The target is an FMN-dependent NADH-azoreductase from Eubacteriales.

Target sequence: MKLLFINSCVRAESRTLQLCRAYMEGLQKEWTIQEVDLQKESLMPYTEQMLEKRAADIQNHDYSAPGFQYAREFALADAVLIGAPYWDLSFPSSLKVYFEHICVNGITFRYSEAGLPVPMCRARELMYITTCGGYIGERNSADQYIRDLCGMFGIGKVRFFAAEGLDIAENNAALIMAGAKNELSKL

Starting nanobody, numbered sequentially along the chain: QVQLQESGGGLVQAGGSLRLSCAASGRTSFIKYMGWFRQAPGKEREFVAAIRWRGGRTYDADSVKGRFAISRDNAKNTVYLQMNSLKPEDTAVYYCAATVVRDDANEEDNYQYWGQGTQVTVSS

The two are predicted to dock like this:
């Protein structure tokens, strides 16, 4: 079974990446991990020229076009892991760009005759792991955005884990991280 | 590791009240929800109520809405289930549960930690 690991972490010593590693180390032996490291990918926000190419490829039903590589990979994954630090009440902008490249009519979803979205992804579960310097409140737009996307993709089991308070002076960040790794390795 | 200990169960007449407590100990800082499930003899375990650890938003099963109220005391790492207007149908073993992930609060598969249960018996 294939786990698609979407890595939006920036720093080499990313705390979020450490937590993602702990989660993946706890997985059953049958999982093959495919990593998409957003720092190493050539993904860019859509330009007008890119949108014209995308529209033409969709109109021609050319779903094998190179620009749809990420959408095809996402649609075929058996499960998804997102690693994204909690930046500015959300996730890093590179992850938003990735989402724009995978939401492709005809690959990850389609429209029914009645105009309603119909899922086209195989994955039934997604884990979203984040780290936060402070505390995440009850309203979490990043989590909600990802859950809404999963509704369109047909991913019914969406889990969110956060290690919080890592930059609070009174807290022991090393103990928080050790505890978070321990919890994640058992999920 | 999180350990959960229920208390407050017992025998009560229909129309009466009970208050269940669940104390959490150990590594509780990652808890997202705590909640209550119940299992009557011969039936599957079912959701009763849950509360977010931060923010305090509550979730109730339709069968107990208006009669049961879940609350928390974060200083004591304890949740409470106030059960009013009890019916014989409420007779069950009540289990406290906790999850470290945010997902649907009413799905038992989302809960990683469970207590041993406390018996509630409502006599007619």
């Amino acid at each position: 079974m294939k786990l698609l690991f979407i890595n939006s972490c920036v720093r080499a010593e990313s705390r979020t990446l450490q937590l993602c590693r702990a989660y993946m180390e706890g997985l059953q032996k049958e999982w093959t991990i495919q990593e998409v490291d957003l720092q190493k990918e050539s993904l860019m926000p859509y330009t007008e020229q890119m949108l014209e190419k995308r529209a033409a490829d969709i109109q021609n039903h050319d779903y094998s076009a190179p620009g749809f590589q990420y959408a095809r990979e996402f649609a075929l994954a058996d499960a998804v892991l997102i690693g994204a630090p909690y930046w500015d009440l959300s996730f890093p902008s590179s992850l938003k760009v990735y989402f724009e490249h995978i939401c492709v009519n005809g690959i990850t979803f389609r429209y029914s005759e009645a105009g309603l979205p119909v899922p086209m992804c195989r994955a039934r579960e997604l884990m979203y792991i984040t780290t936060c310097g402070g505390y995440i409140g009850e309203r979490n737009s990043a989590d909600q955005y990802i859950r809404d996307l999963c509704g369109m993709f047909g991913i019914g089991k969406v889990r969110f884990f956060a290690a919080e308070g890592l930059d609070i002076a009174e807290n022991n960040a090393a103990l928080i991280m050790a505890g978070a790794k321990n919890e994640l390795s058992k999920l | 590791q999180v350990q959960l200990q229920e208390s407050g169960g017992g025998l009560v007449q229909a129309g009466g009240s009970l208050r269940l407590s669940c104390a959490a100990s150990g590594r509780t800082s990652f808890i997202k929800y705590m909640g209550w499930f119940r299992q009557a003899p011969g039936k599957e375990r079912e959701f009763v109520a849950a509360i977010r650890w931060r923010g305090g938003r509550t979730y109730d099963a339709d069968s107990v809405k208006g009669r049961f109220a879940i609350s928390r005391d974060n200083a004591k790492n304890t949740v409470y289930l106030q059960m009013n207007s009890l019916k014989p149908e409420d007779t069950a073993v009540y289990y406290c549960a906790a999850t470290v992930v945010r997902d649907d609060a009413n799905e038992e598969d989302n809960y990683q930690y469970w207590g041993q249960g406390t018996q509630v018996t409502v006599s007619s």

Every structure and binding outcome here is predicted by computation, not measured.

## Candidate 1

Q: Could R52→S and G55→S in CDR2, with D103→Q in CDR3, boost predicted affinity?

A: No, it likely stays level. Binder positions 52 and 103 give up salt bridges to target E138 and R147, while S55 settles against E138. Those bridges appear dispensable. The starting design remains the template.

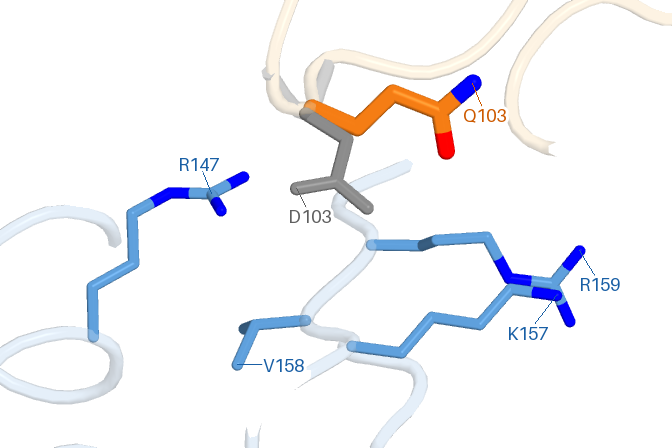
D103→Q near target R147 and R159, with the old side chain gray, the new one orange and target residues blue. The close-ups each come from a single predicted structure, whose polar contacts are dashed; only those that persist from model to model count as bonds in the text.

## Candidate 2

Q: Do R54→Y and G55→A in CDR2 make this a weaker binder?

A: Yes, it is predicted to be weaker. Binder R54 normally pairs with target E164, and the variant cannot be placed reliably. Losing that salt bridge is a plausible cause, though A55 may contribute.

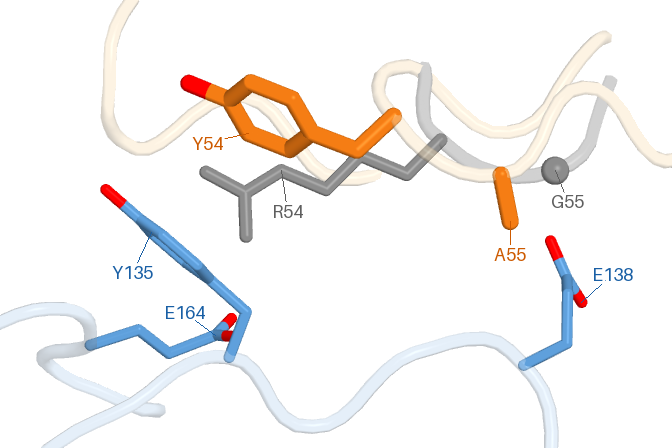
R54→Y and G55→A near target Y135, E138 and E164.

## Candidate 3

Q: Is the variant with S29→G, R52→S, D103→E and D109→E, spanning all three CDRs, worth pursuing?

A: Yes, it is predicted to bind better and becomes the template. Binder S52 replaces a salt bridge to target E138 with a hydrogen bond. E103 loses the bridge to target R147 and lies against K157 and R159. E109 drops a hydrogen bond to target R159, and position 29 still makes no stable contact. These shifts do not explain the gain.

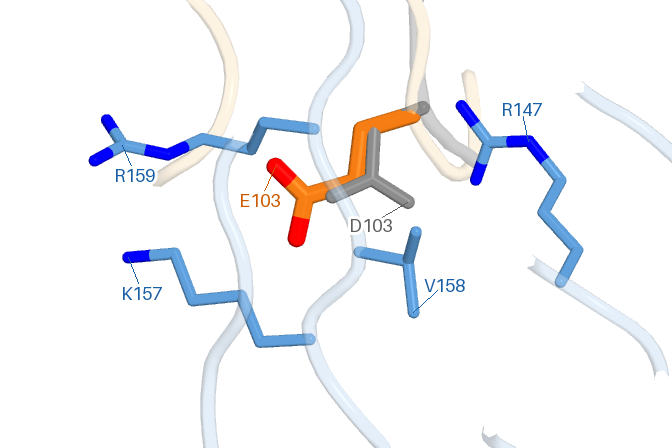
D103→E near target R147, K157 and R159.

## Candidate 4

Q: Is binding better after V100→I in CDR3, or not?

A: Not better; modelled binding is about unchanged, so the template stays. The larger side chain trades target F161 for E183 and L187, apparently an even exchange.

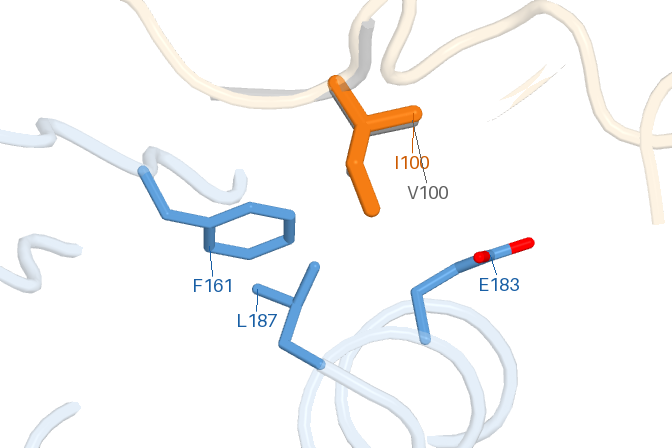
V100→I near target F161, E183 and L187.

## Candidate 5

Q: Could V100→D boost predicted affinity?

A: No, it likely reduces it sharply. Valine rests against target F161, whereas the aspartate variant finds no convincing fit. A negative charge is probably costly between that ring and the target's acidic E183.

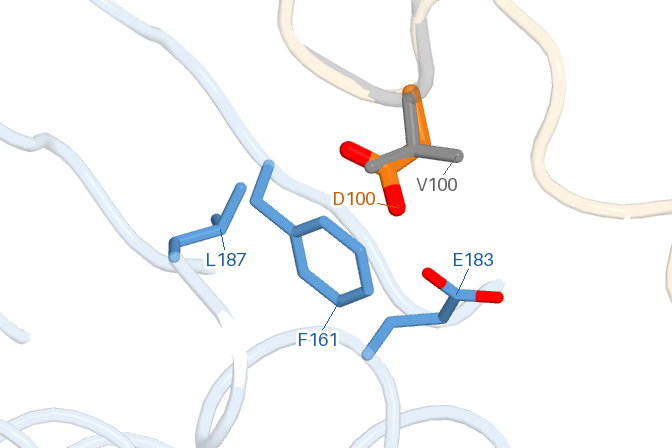
V100→D laid onto the template's pose, near target F161, E183 and L187.

## Candidate 6

Q: Does R27→Y in CDR1 weaken the binder?

A: No, it is predicted to strengthen it, and Y27 joins the template. Arginine touches target G179 and N182 and pairs with E183, but sits near the positive K186. Tyrosine only grazes target I176, while binder K32 gains contact with target F160. Relief from repulsion may outweigh the lost salt bridge.

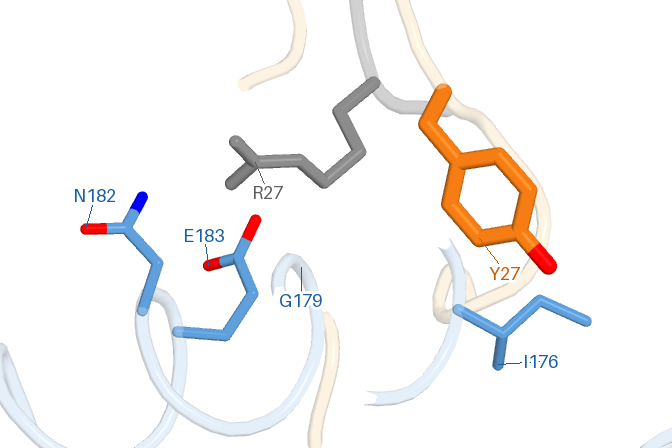
R27→Y near target I176, G179, N182 and E183.

## Candidate 7

Q: Is F30→H in CDR1, with G55→S and R57→H in CDR2, worth pursuing?

A: No, it is expected to bind far worse, and its placement is uncertain. In the template, F30 nestles between the target's strand (F161, A163) and helix (I176, G179, A180, E183). Binder G55 makes a backbone hydrogen bond to target E138, and R57 has no lasting contact. That makes F30→H the main suspect, though it is not isolated here.

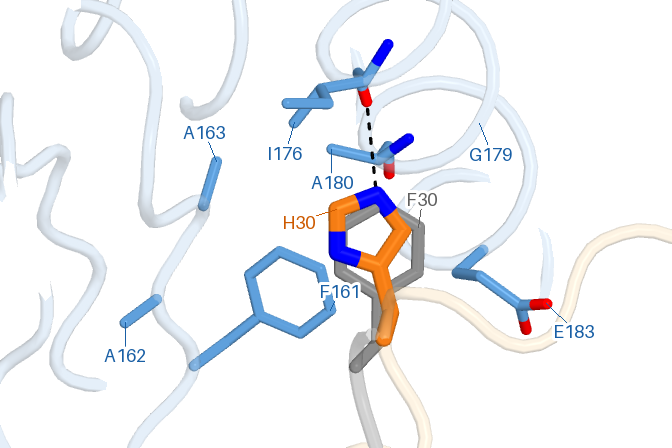
F30→H near target F161, A163, I176 and A180.

## Candidate 8

Q: Is binding better after F30→Q alone, or not?

A: It is predicted to be far worse, with no dependable binding position. Polar, flexible glutamine presumably cannot replace the ring in the largely hydrophobic pocket around target F161.

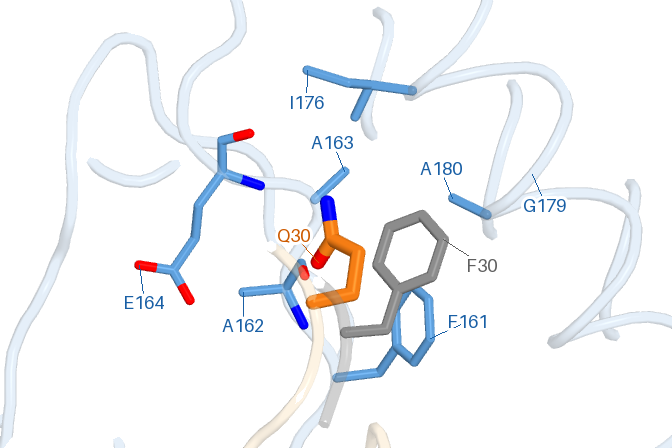
F30→Q near target F161, A163, I176 and A180.

## Candidate 9

Q: Could K32→E in CDR1, with E103→D in CDR3, boost predicted affinity?

A: Yes, it likely does, and both mutations enter the template. Binder position 32 loses its salt bridge to target E164 and now only brushes F160. The restored D103 keeps target R159 but leaves K157. Binder V101 regains target L187, while R102 loses some packing against target D143 and R147. CDR3 may be reseating, but the contacts offer no clear explanation.

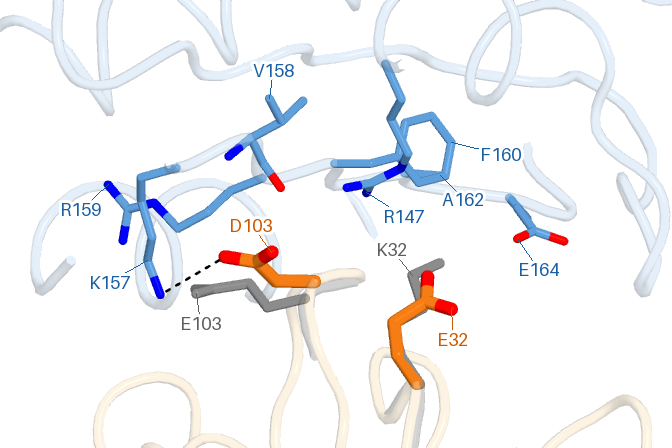
E103→D and K32→E near target K157, R159, F160 and E164.

## Candidate 10

Q: Do T99→Q, V100→I and N106→T in CDR3 make a weaker binder?

A: No, the prediction is a much stronger one, which becomes the template. Positions 99 and 106 have no stable target contact before or after, and I100 keeps valine's contacts with target F161 and E183. Binder V101 shifts from target F161 to M127, while Q1 and R102 lose hydrogen bonds to target K186 and R147. The gain may come from loop shape, with no single mutation clearly responsible.

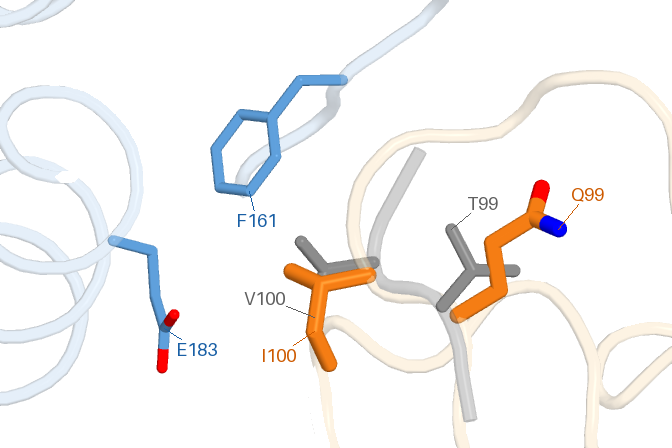
V100→I and T99→Q with target F161 and E183.

## Candidate 11

Q: Is the variant with Y27→M in CDR1 and R54→M in CDR2 worth pursuing?

A: No, its computed binding is far worse. Binder Y27 rests on target I176, which M27 only skims. M54 loses arginine's contacts with target G137 and E138 and its salt bridge to E164, which now lies near the binder's negative E32. Together with candidate 2, this suggests R54 matters, although neither changes it alone.

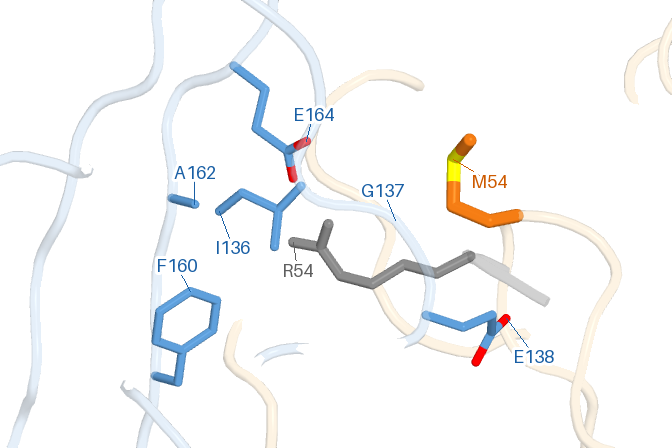
R54→M near target G137, E138 and E164.

## Candidate 12

Q: Is binding better after V101→L and A105→V in CDR3, or not?

A: No, it is predicted to be much worse. L101 keeps target M127, R159 and L187 and adds F161, while position 105 still has no steady contact. Binder S52 and R102 even gain hydrogen bonds. The contacts do not explain the drop; crowding or altered loop shape might.

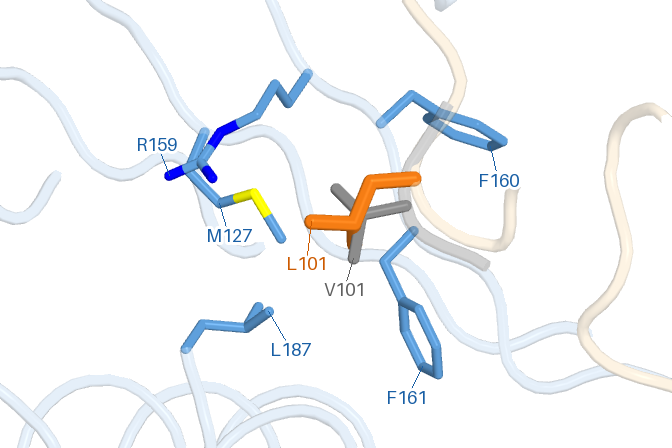
V101→L near target M127, R159, F161 and L187.

## Candidate 13

Q: Could F30→H on its own boost predicted affinity?

A: No, it likely reduces it greatly. Histidine retains target F161 but loses A163 and the helix contacts. As with glutamine, a more polar side chain seems ill suited to this pocket, even an aromatic one.

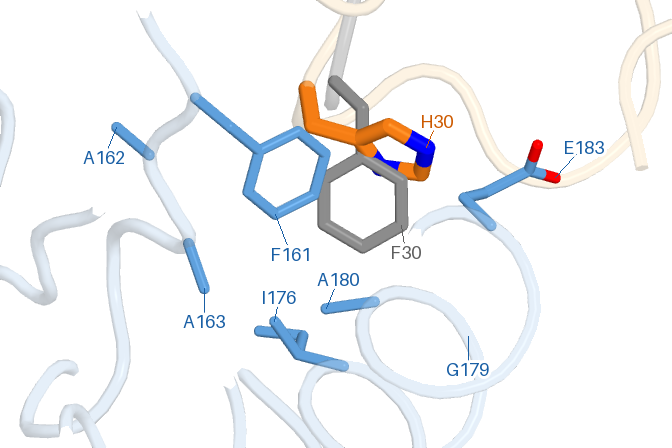
F30→H near target F161, A163, I176 and E183.

## Candidate 14

Q: Do I100→H, R102→L and Y113→Q in CDR3 weaken the binder?

A: Yes, modelled binding is weaker. H100 hydrogen-bonds to target E183 but leaves F161. L102 keeps the backbone pairing with target F160 but loses the D143 salt bridge. Q113 loses tyrosine's hydrogen bonds to target E183 and K186. Any of these losses could contribute.

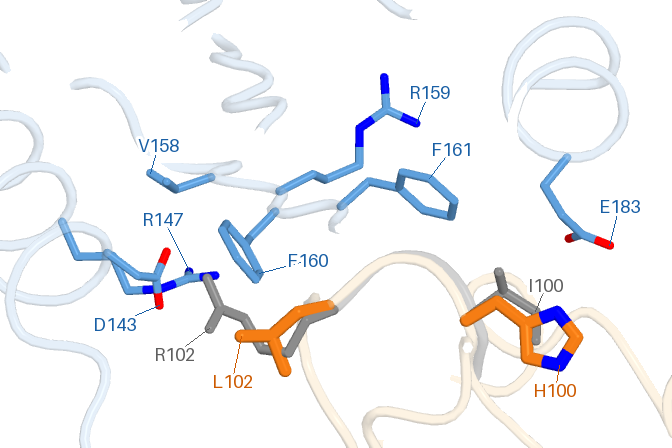
R102→L and I100→H near target D143, F160, F161 and E183.

## Candidate 15

Q: Is the I100→V reversal worth pursuing?

A: Not for predicted binding, which is about unchanged, so the template keeps I100. Valine holds target E183 but loses F161. As in candidate 4, the two residues seem interchangeable, suggesting that isoleucine alone does not account for candidate 10's gain.

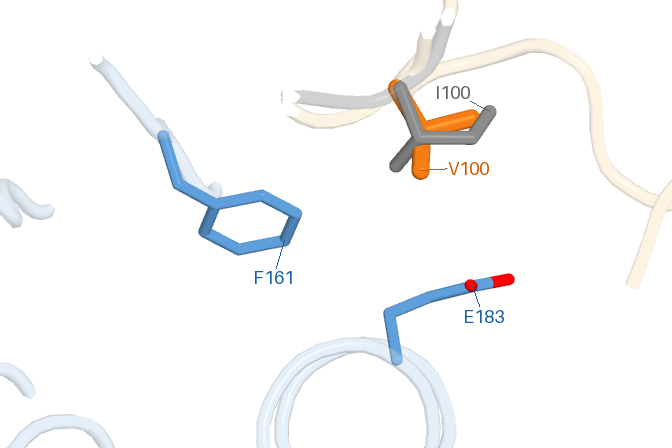
I100→V near target F161 and E183.

## What the predictions favor

The best design is candidate 10, predicted to bind far better than the start, with a confidently modelled interface. It carries R27→Y, S29→G, K32→E, R52→S, T99→Q, V100→I, N106→T and D109→E.

Final sequence: QVQLQESGGGLVQAGGSLRLSCAASGYTGFIEYMGWFRQAPGKEREFVAAISWRGGRTYDADSVKGRFAISRDNAKNTVYLQMNSLKPEDTAVYYCAAQIVRDDATEEENYQYWGQGTQVTVSS

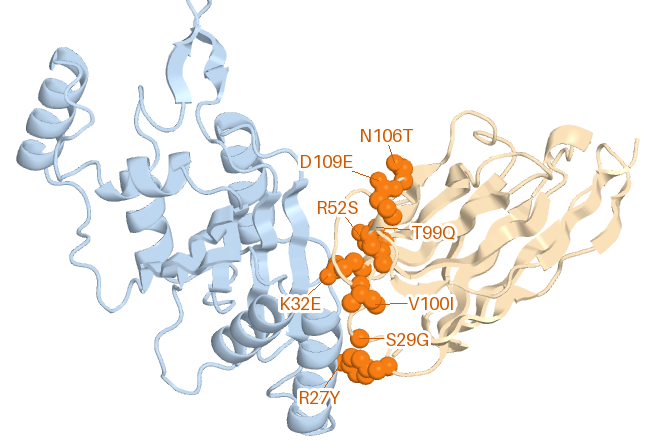
The final complex, with the target pale blue, the binder pale orange and side chains that differ from the start as orange spheres.

The predictions favor a hydrophobic center on the binder: phenylalanine at 30 between the target's strand and helix, valine or isoleucine at 100 near target F161 and E183, and probably valine at 101 against target M127 and L187. Tyrosine is preferred to arginine at 27.

Around that center, they favor keeping binder R54 paired with target E164, R102 with target D143 and the F160 backbone, and Y113 with target E183 and K186. This evidence comes from combined mutations, as does the support for Q99 and T106, which make no stable contact.

They disfavor polar replacements at 30, a negative charge at 100, and enlarging 101 and 105 together. The starting salt bridges from binder positions 32 and 52 appear expendable, and added contacts alone do not ensure better predicted binding.